Scientist: The target is a Bacillaceae flavodoxin: MEVVLVYTSMTGNTEEIAHILKDKVEAFNLSVKKFHVEFDDIMALDLKNYDAILFGTYTWGDADLPFELEDFYEDLADEDLTGKVVGLFGSCDSYYEFYGAAIEKMAEQFRAIGAEVIDPLLKIELAPEPEDDEKIDQFVEEFVKQVNNTK

The starting design is a 94-residue minibinder: RREGYYILAAWLRETDDGDYTAAVHIQDQDTGRVLGFLEIVSPADLARHRQDLPVNVVRLDGIVYLTAYVPKEGIRTEEERDRAVLALMAAVLQ

Folding the sequences together gives this model.
């Protein structure tokens, strides 16, 4: 089973979460290939070639997708990910009214193209801290459980 | 948002040749508009543009994340903007 992790980060917080998720998922004997949306050669059309998907984003301003995700988001609309398990995560800031809005927007797009998006979405306040470990572990356990159920 | 400021953000990853691939974002804090682009920069070019700019630096998994707030009155021309972006990215050498 091979998992693709695609992410973007502005200040490194979402990447720190991505790093933790890759390590924890790989501890369940799943292979995770981690791609930065801007630096690595990964496109929306590539996602169907993987068994499951982890997708990480921060929220831009108070409710917007990061600029670098706009094309990826639009390209997803042309794909069919029926039966693919997707877990979404990201760094959020409770200062803003719409907490984790970019994560929600990506989740809606993945659902619209048939993906089985796991709940809850992993929303971490700023950088991950030790008190976030339980939430992260629960997300990983649910993701791995859903991935194993697609076998 | 911070009125009268840009956020300059860059994330850099080293190329095989020892240069950097940089994703650069300039956000106007008054409008929320973002100008974004990719470029390749050399350490030598960056070293020539070091300034006393307060830059937040995070290094993780081979990527360096750089951010700074810069007053708009200091960036009134394209040349001033380009200089500020180079000064931001020069923090990768720190």
């Amino acid at each position: 089973m091979e998992v693709v992790l695609v992410y973007t980060s502005m200040t490194g917080n979402t990447e720190e979460i991505a790093h933790i998720l890759k390590d924890k998922v790989e501890a369940f004997n799943l292979s995770v290939k981690k791609f930065h949306v801007e630096f690595d050669d990964i496109m929306a059309l590539d996602l169907k070639n993987y068994d499951a998907i982890l997708f990480g984003t921060y929220t831009w301003g108070d409710a917007d997708l990061p600029f670098e995700l706009e094309d990826f988001y639009e390209d997803l609309a042309d794909e069919d990910l029926t039966g693919k398990v997707v877990g979404l995560f990201g760094s959020c800031d409770s200062y803003y009214e719409f907490y984790g809005a970019a994560i929600e927007k990506m989740a809606e797009q993945f659902r619209a193209i048939g993906a089985e998006v796991i709940d809850p979405l992993l929303k971490i306040e700023l950088a991950p801290e030790p008190e976030d470990d339980e939430k992260i572990d629960q997300f990983v356990e649910e993701f791995v459980k859903q991935v194993n159920n697609t076998k | 948002r911070r009125e009268g400021y840009y956020i300059l953000a860059a994330w850099l990853r080293e190329t095989d040749d020892g240069d950097y691939t940089a994703a650069v974002h300039i956000q106007d804090q008054d409008t929320g508009r973002v100008l974004g682009f990719l470029e390749i920069v050399s350490p030598a070019d960056l070293a020539r543009h070091r300034q006393d700019l307060p830059v937040n630096v995070v290094r993780l998994d081979g990527i360096v994340y750089l951010t700074a707030y810069v007053p708009k009155e200091g960036i009134r021309t394209e040349e001033e903007r380009d200089r500020a972006v180079l000064a931001l990215m020069a923090a990768v050498l720190q």

Where do they meet?

Colleague: The binder's strands lie against target loops bearing Met10, Thr11, Phe39 and Trp60, and against the helical residues Glu15, Glu16 and Phe67. The site mixes nonpolar and acidic side chains. However plausible, these structures and binding effects are computed, not measured.

Scientist: What does D61M/Y65I do to the starting design?

Colleague: Binder Asp61, in a loop, forms a salt bridge with target Lys34 near the like-charged Glu15. Binder Tyr65, on strand 5, lies against target Ser9, Thr11 and Gly12 and hydrogen-bonds to Glu15. Predicted binding is far weaker, and no reliable pose emerges. Lost polar contacts may be responsible, but the two changes cannot be separated.

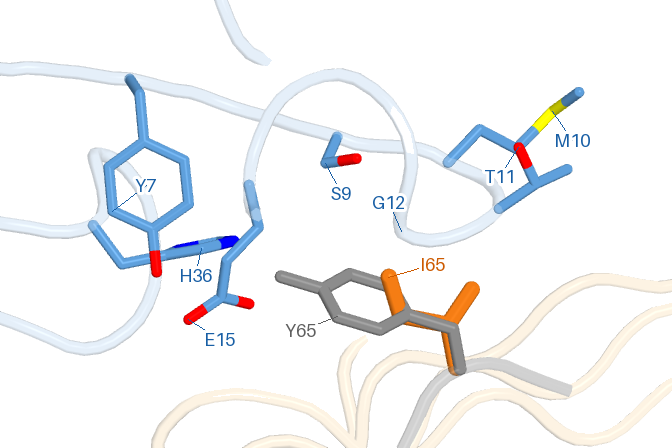
Y65I is overlaid on the earlier pose, with the old side chain gray, the new one orange, and target residues including Thr11 and Glu15 blue. Here and below, any dashes link polar atoms that lie close in one sampled model; a bond that most other predictions lack is treated as absent in the text.

Scientist: And Y65D alone, replacing that same tyrosine?

Colleague: The predicted loss is large, with no dependable placement. Aspartate probably cannot cover the loop as the ring does, and it would bring negative charge toward target Glu15.

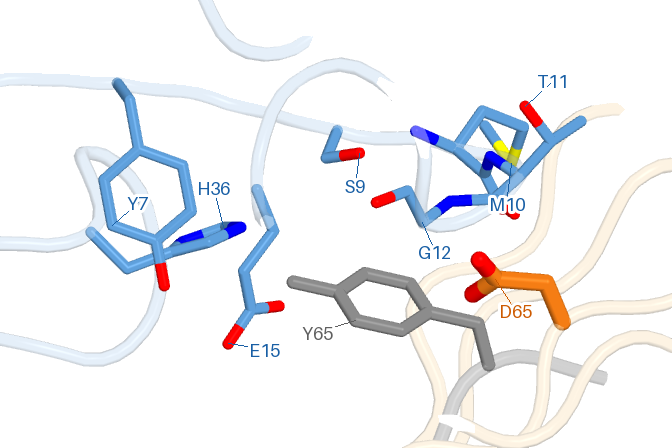
Y65D is shown with target Ser9, Thr11, Gly12 and Glu15.

Scientist: What about I63W, on the same strand?

Colleague: Binder Ile63 rests against target His36 and Phe39. Predicted affinity is much lower with tryptophan. The pose is uncertain, but the double ring may be too bulky for this spot.

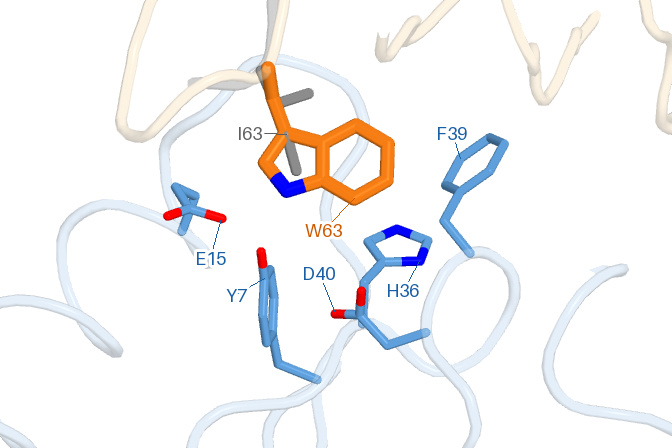
I63W appears with target His36, Phe39 and Asp40.

Scientist: How does I63F fare against those same target residues, His36 and Phe39?

Colleague: It is inferior to the starting design by the score, though less severely than tryptophan. It also lacks a trustworthy pose. Both results would fit crowding that grows with ring size.

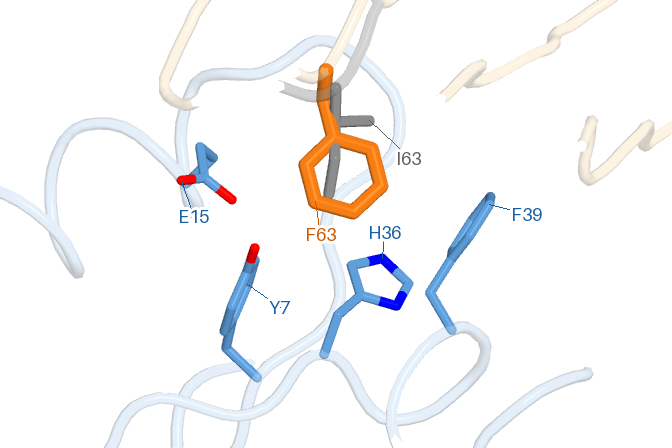
I63F is drawn with target His36 and Phe39.

Scientist: What happens with R13Y?

Colleague: Binder Arg13, on strand 1, touches target Phe39, hydrogen-bonds to its backbone and pairs with Asp40. Predicted binding is weaker. No clear pose is available, but tyrosine cannot form that salt bridge, which may explain the loss.

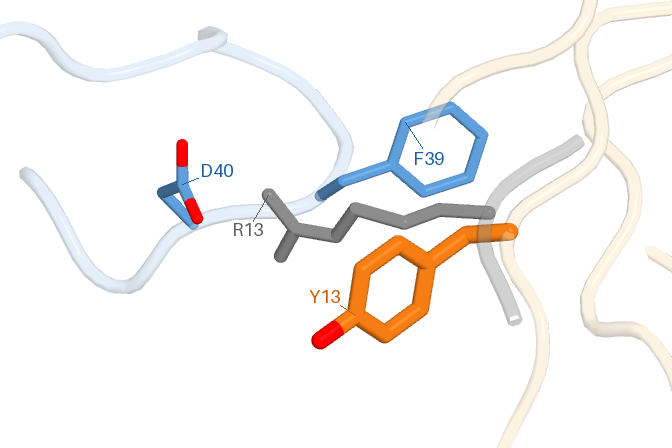
R13Y is shown beside target Phe39 and Asp40.

Scientist: And R13F, replacing the same arginine?

Colleague: Predicted affinity is lower here too, and the placement is unresolved. Apparently a ring near target Phe39, with or without a hydroxyl, does not make up for arginine's charge and hydrogen bonding. The starting design remains the running best.

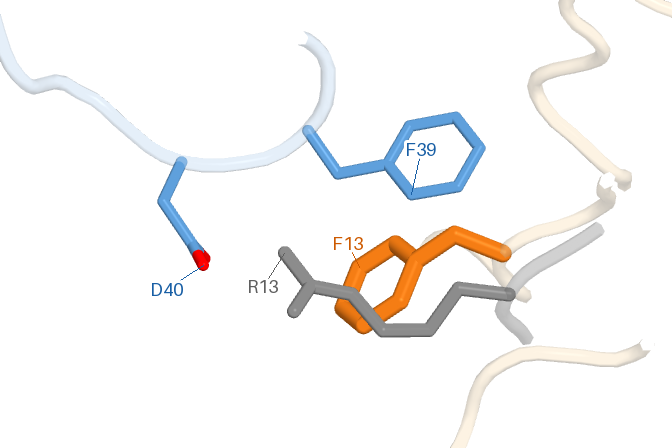
R13F appears beside target Phe39 and Asp40.

Scientist: What does H25A do?

Colleague: Binder His25, on strand 2, contacts target Phe67 and Glu68. The change brings a predicted gain, making this candidate the running best. Binder Ala25 touches target Trp60, and binder Leu38 now meets target Glu38 and Phe67. Binder Trp11 trades target Glu38, hydrogen bond included, for Phe67, while binder Gln27 loses target Trp60. The smaller side chain may let the sheet settle more comfortably.

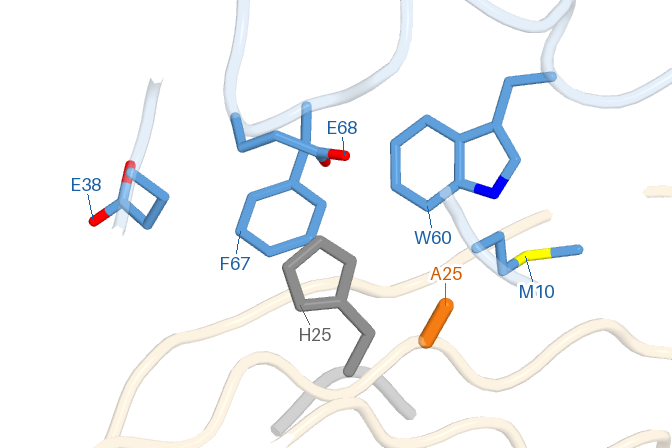
H25A is shown with target Trp60, Phe67 and Glu68.

Scientist: With Ala25 carried forward, what about L12I?

Colleague: Binder Leu12, on strand 1, only grazes target Phe39. The candidate is inferior by the score. Isoleucine grazes it too, so the contacts do not explain the result.

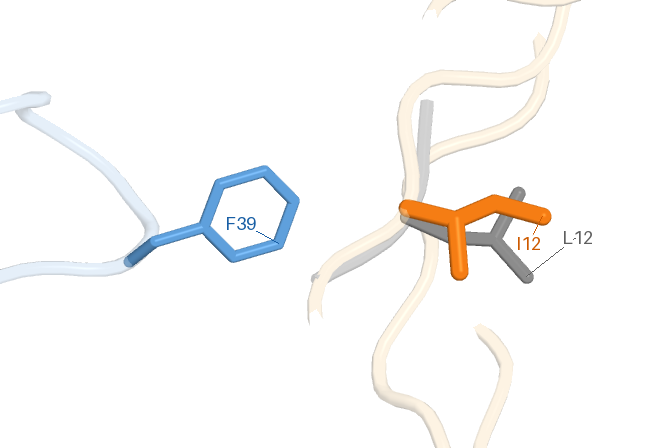
L12I is drawn with target Phe39.

Scientist: How does I63L/Y65A compare?

Colleague: Binder Ile63 still meets target His36 and Phe39, while binder Tyr65 covers target Ser9 through Gly12 and bonds to Glu15. Predicted binding is much weaker. The binder sits differently, with its Leu63 against target Glu38, Phe39 and Phe67, and its Ala65 against target Phe39. Losing the tyrosine may remove an anchor, though the leucine could contribute.

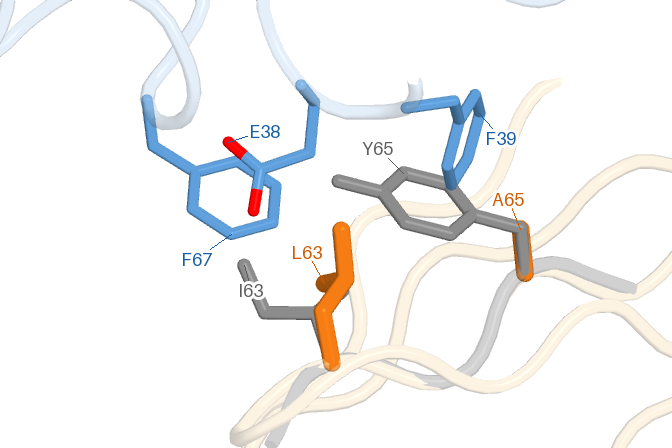
I63L/Y65A is shown with target Glu38, Phe39 and Phe67, the old binder overlaid on the new pose.

Scientist: What about W11A?

Colleague: Binder Trp11, on strand 1, contacts target Met10, Phe39 and Phe67. Predicted affinity is far higher with alanine, and this becomes the running best. Binder Ala11 keeps only target Phe39, but binder Ile7 and Ala9 gain target Trp60, and binder Ala25 gains target Met10. Binder Leu60 loses target Gly12. The tryptophan probably props the surfaces apart, so a residue with many contacts can still obstruct its neighbours.

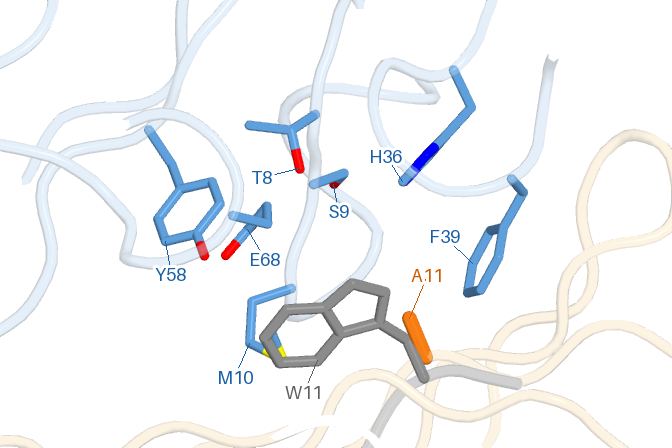
W11A appears with target Met10, His36 and Phe39.

Scientist: With both alanines in place, what does L53F do?

Colleague: Binder Leu53 is in a loop with no persistent target contact. Predicted binding is about the same. Phenylalanine finds no partner either, and a few contacts elsewhere disappear without evident cost. The change is not kept.

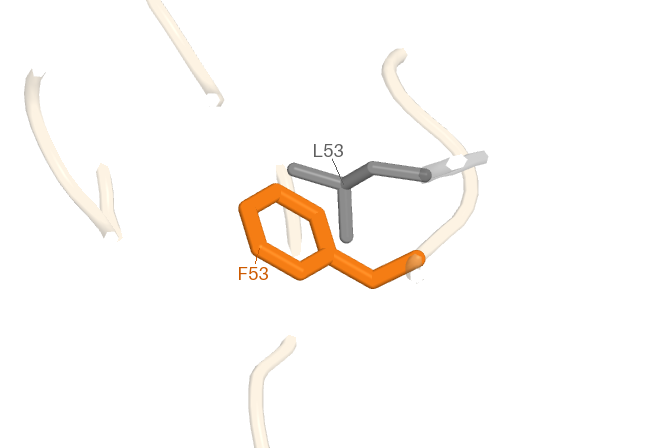
L53F is shown with no target residue near enough to draw.

Scientist: And I7Y/R33V?

Colleague: Binder Ile7, on strand 1, leans on target Trp60, and binder Arg33, on strand 3, brushes target Asp62. The candidate is roughly level by the score, so the running best stands. Binder Tyr7 retains target Trp60, while binder Val33 makes no lasting contact. The ring may simply do the isoleucine's job.

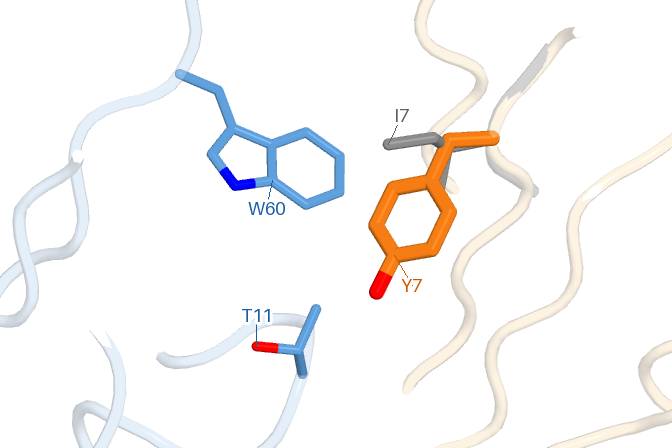
I7Y is drawn with target Thr11 and Trp60.

Scientist: What comes of Q27A/L86R?

Colleague: In the running best, binder Gln27 on strand 2 touches target Trp60 and Gly61 and hydrogen-bonds to Tyr96. Binder Leu86, in helix 2, has no stable target contact. Predicted affinity is essentially unchanged, and neither change is kept. Binder Ala27 still meets target Trp60, and binder Arg86 engages nothing on the target. New contacts, including a salt bridge from binder Arg2 to target Asp93, may offset the lost bond.

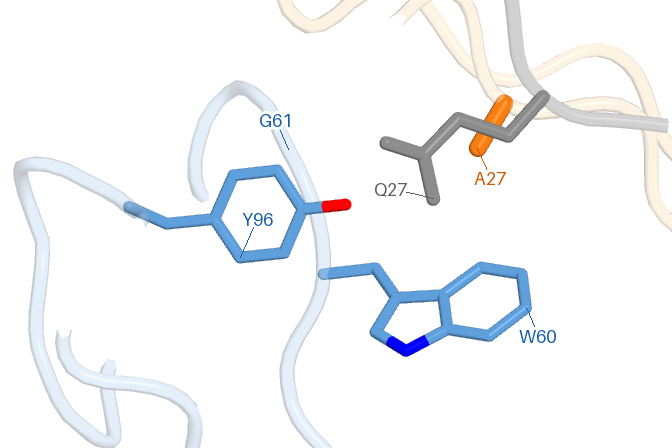
Q27A appears with target Trp60, Gly61 and Tyr96.

Scientist: How about I7D/T67Q?

Colleague: Binder Ile7 contacts target Trp60, and binder Thr67, on strand 5, just reaches target Thr11. There is a large predicted loss. The pose shifts: binder Asp7 only skims target Thr11, binder Gln67 has no regular partner, and binder Ala9 and Gln27 lose target Trp60. A charge beside that nonpolar ring is a likely cause, though neither change is isolated.

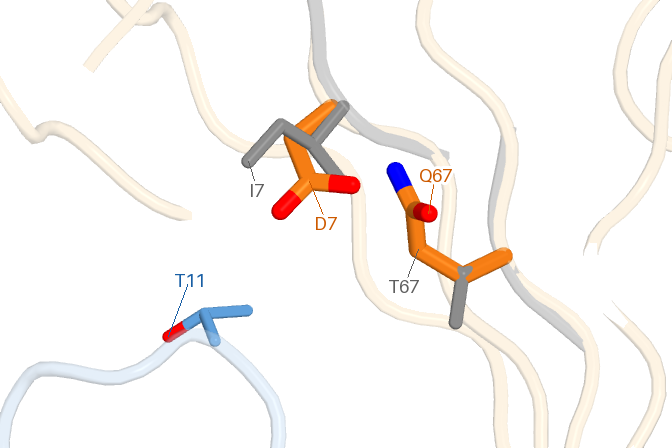
I7D/T67Q is shown with target Thr11, the old binder overlaid on the new pose.

Scientist: What does I7F/V58R give?

Colleague: Besides the isoleucine on target Trp60, this replaces binder Val58 on strand 4, which scarcely reaches target Thr11 and Glu16. Predicted binding is stronger, and both changes join the running best. Binder Phe7 spans target Thr11 and Trp60. Binder Arg58 lies against target Gly12, hydrogen-bonds to Asn13 and the Thr11 backbone, and forms a salt bridge with Glu16. A long, positive side chain seems suited to this acidic edge, but the gain belongs to the pair.

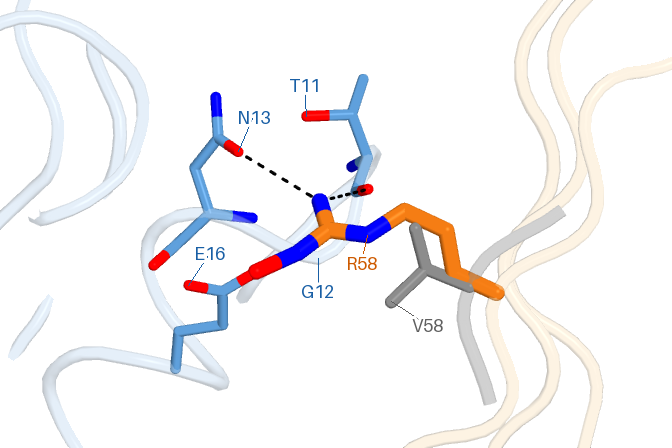
V58R is drawn with target Thr11, Gly12, Asn13 and Glu16.

Scientist: And D61Y on that design?

Colleague: Binder Asp61 still pairs with target Lys34 while sitting near the negative Glu15. The candidate is far inferior by the score. Binder Tyr61 merely brushes target Glu38, binder Phe7 loses target Trp60, and binder Thr67 loses target Thr11. The salt bridge probably outweighs the nearby repulsion, which also fits D61M/Y65I.

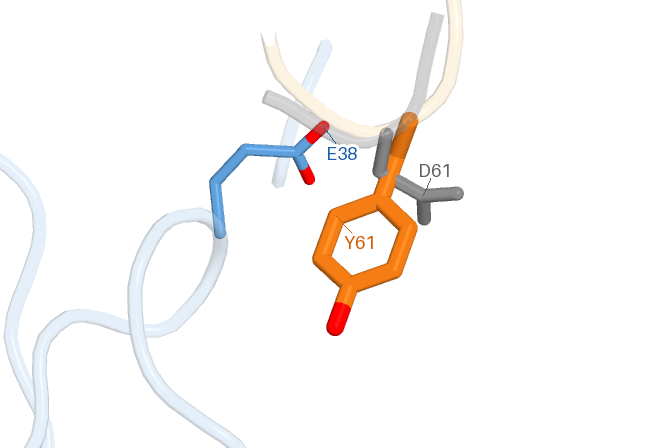
D61Y appears with target Glu38, the old binder overlaid on the new pose.

Scientist: What about F7L/L60Y?

Colleague: Binder Phe7 touches target Thr11 and Trp60, and binder Leu60, on strand 4, touches target Gly12 and Glu15. Predicted affinity holds about steady, so neither change is carried forward. Binder Leu7 keeps target Trp60, binder Tyr60 meets target Glu15 and Glu16, and the backbone of binder Gln29 bonds to target Tyr96. Both positions may be tolerant, or the effects may cancel.

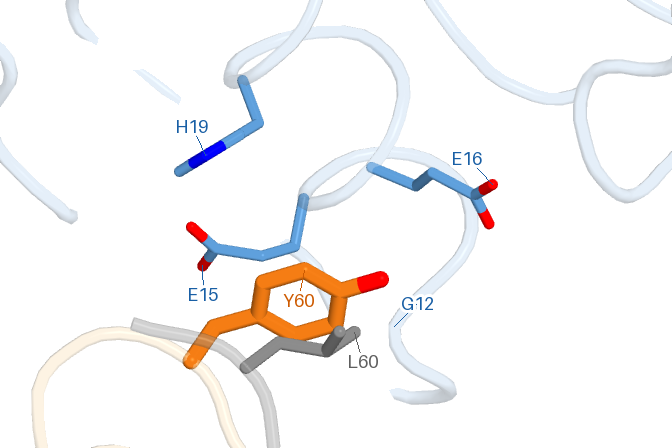
L60Y is shown with target Gly12, Glu15, Glu16 and His19.

Scientist: Which design is best overall?

Colleague: The one carrying I7F/W11A/H25A/V58R: RREGYYFLAAALRETDDGDYTAAVAIQDQDTGRVLGFLEIVSPADLARHRQDLPVNVRRLDGIVYLTAYVPKEGIRTEEERDRAVLALMAAVLQ

Its predicted binding is far stronger than the starting design's, and its interface is modelled with confidence.

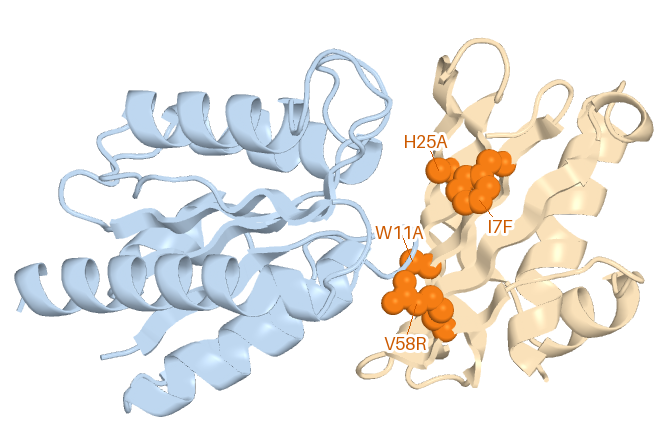
The whole final complex shows the target in pale blue and the binder in pale orange, with the I7F/W11A/H25A/V58R side chains as orange spheres.

Scientist: So what does this target want from a binder?

Colleague: The predictions favor small side chains at binder positions 11 and 25, where alanine seems to leave room for target Met10, Phe39 and Trp60. Around them, they favor a nonpolar or aromatic residue at binder position 7 against target Trp60, binder Ile63 against target His36 and Phe39, and binder Tyr65 across the target's Ser9 to Gly12 loop, bonding to Glu15.

They also favor complementary charges: binder Arg13 with target Asp40, binder Asp61 with target Lys34 and, less certainly because it arrives alongside another change, binder Arg58 with target Glu16.

On the binder, the predictions argue against bulk at 11 and 25, aromatic rings at 13, 61 and 63, isoleucine at 12, short replacements for Tyr65 and probably negative charge at 7.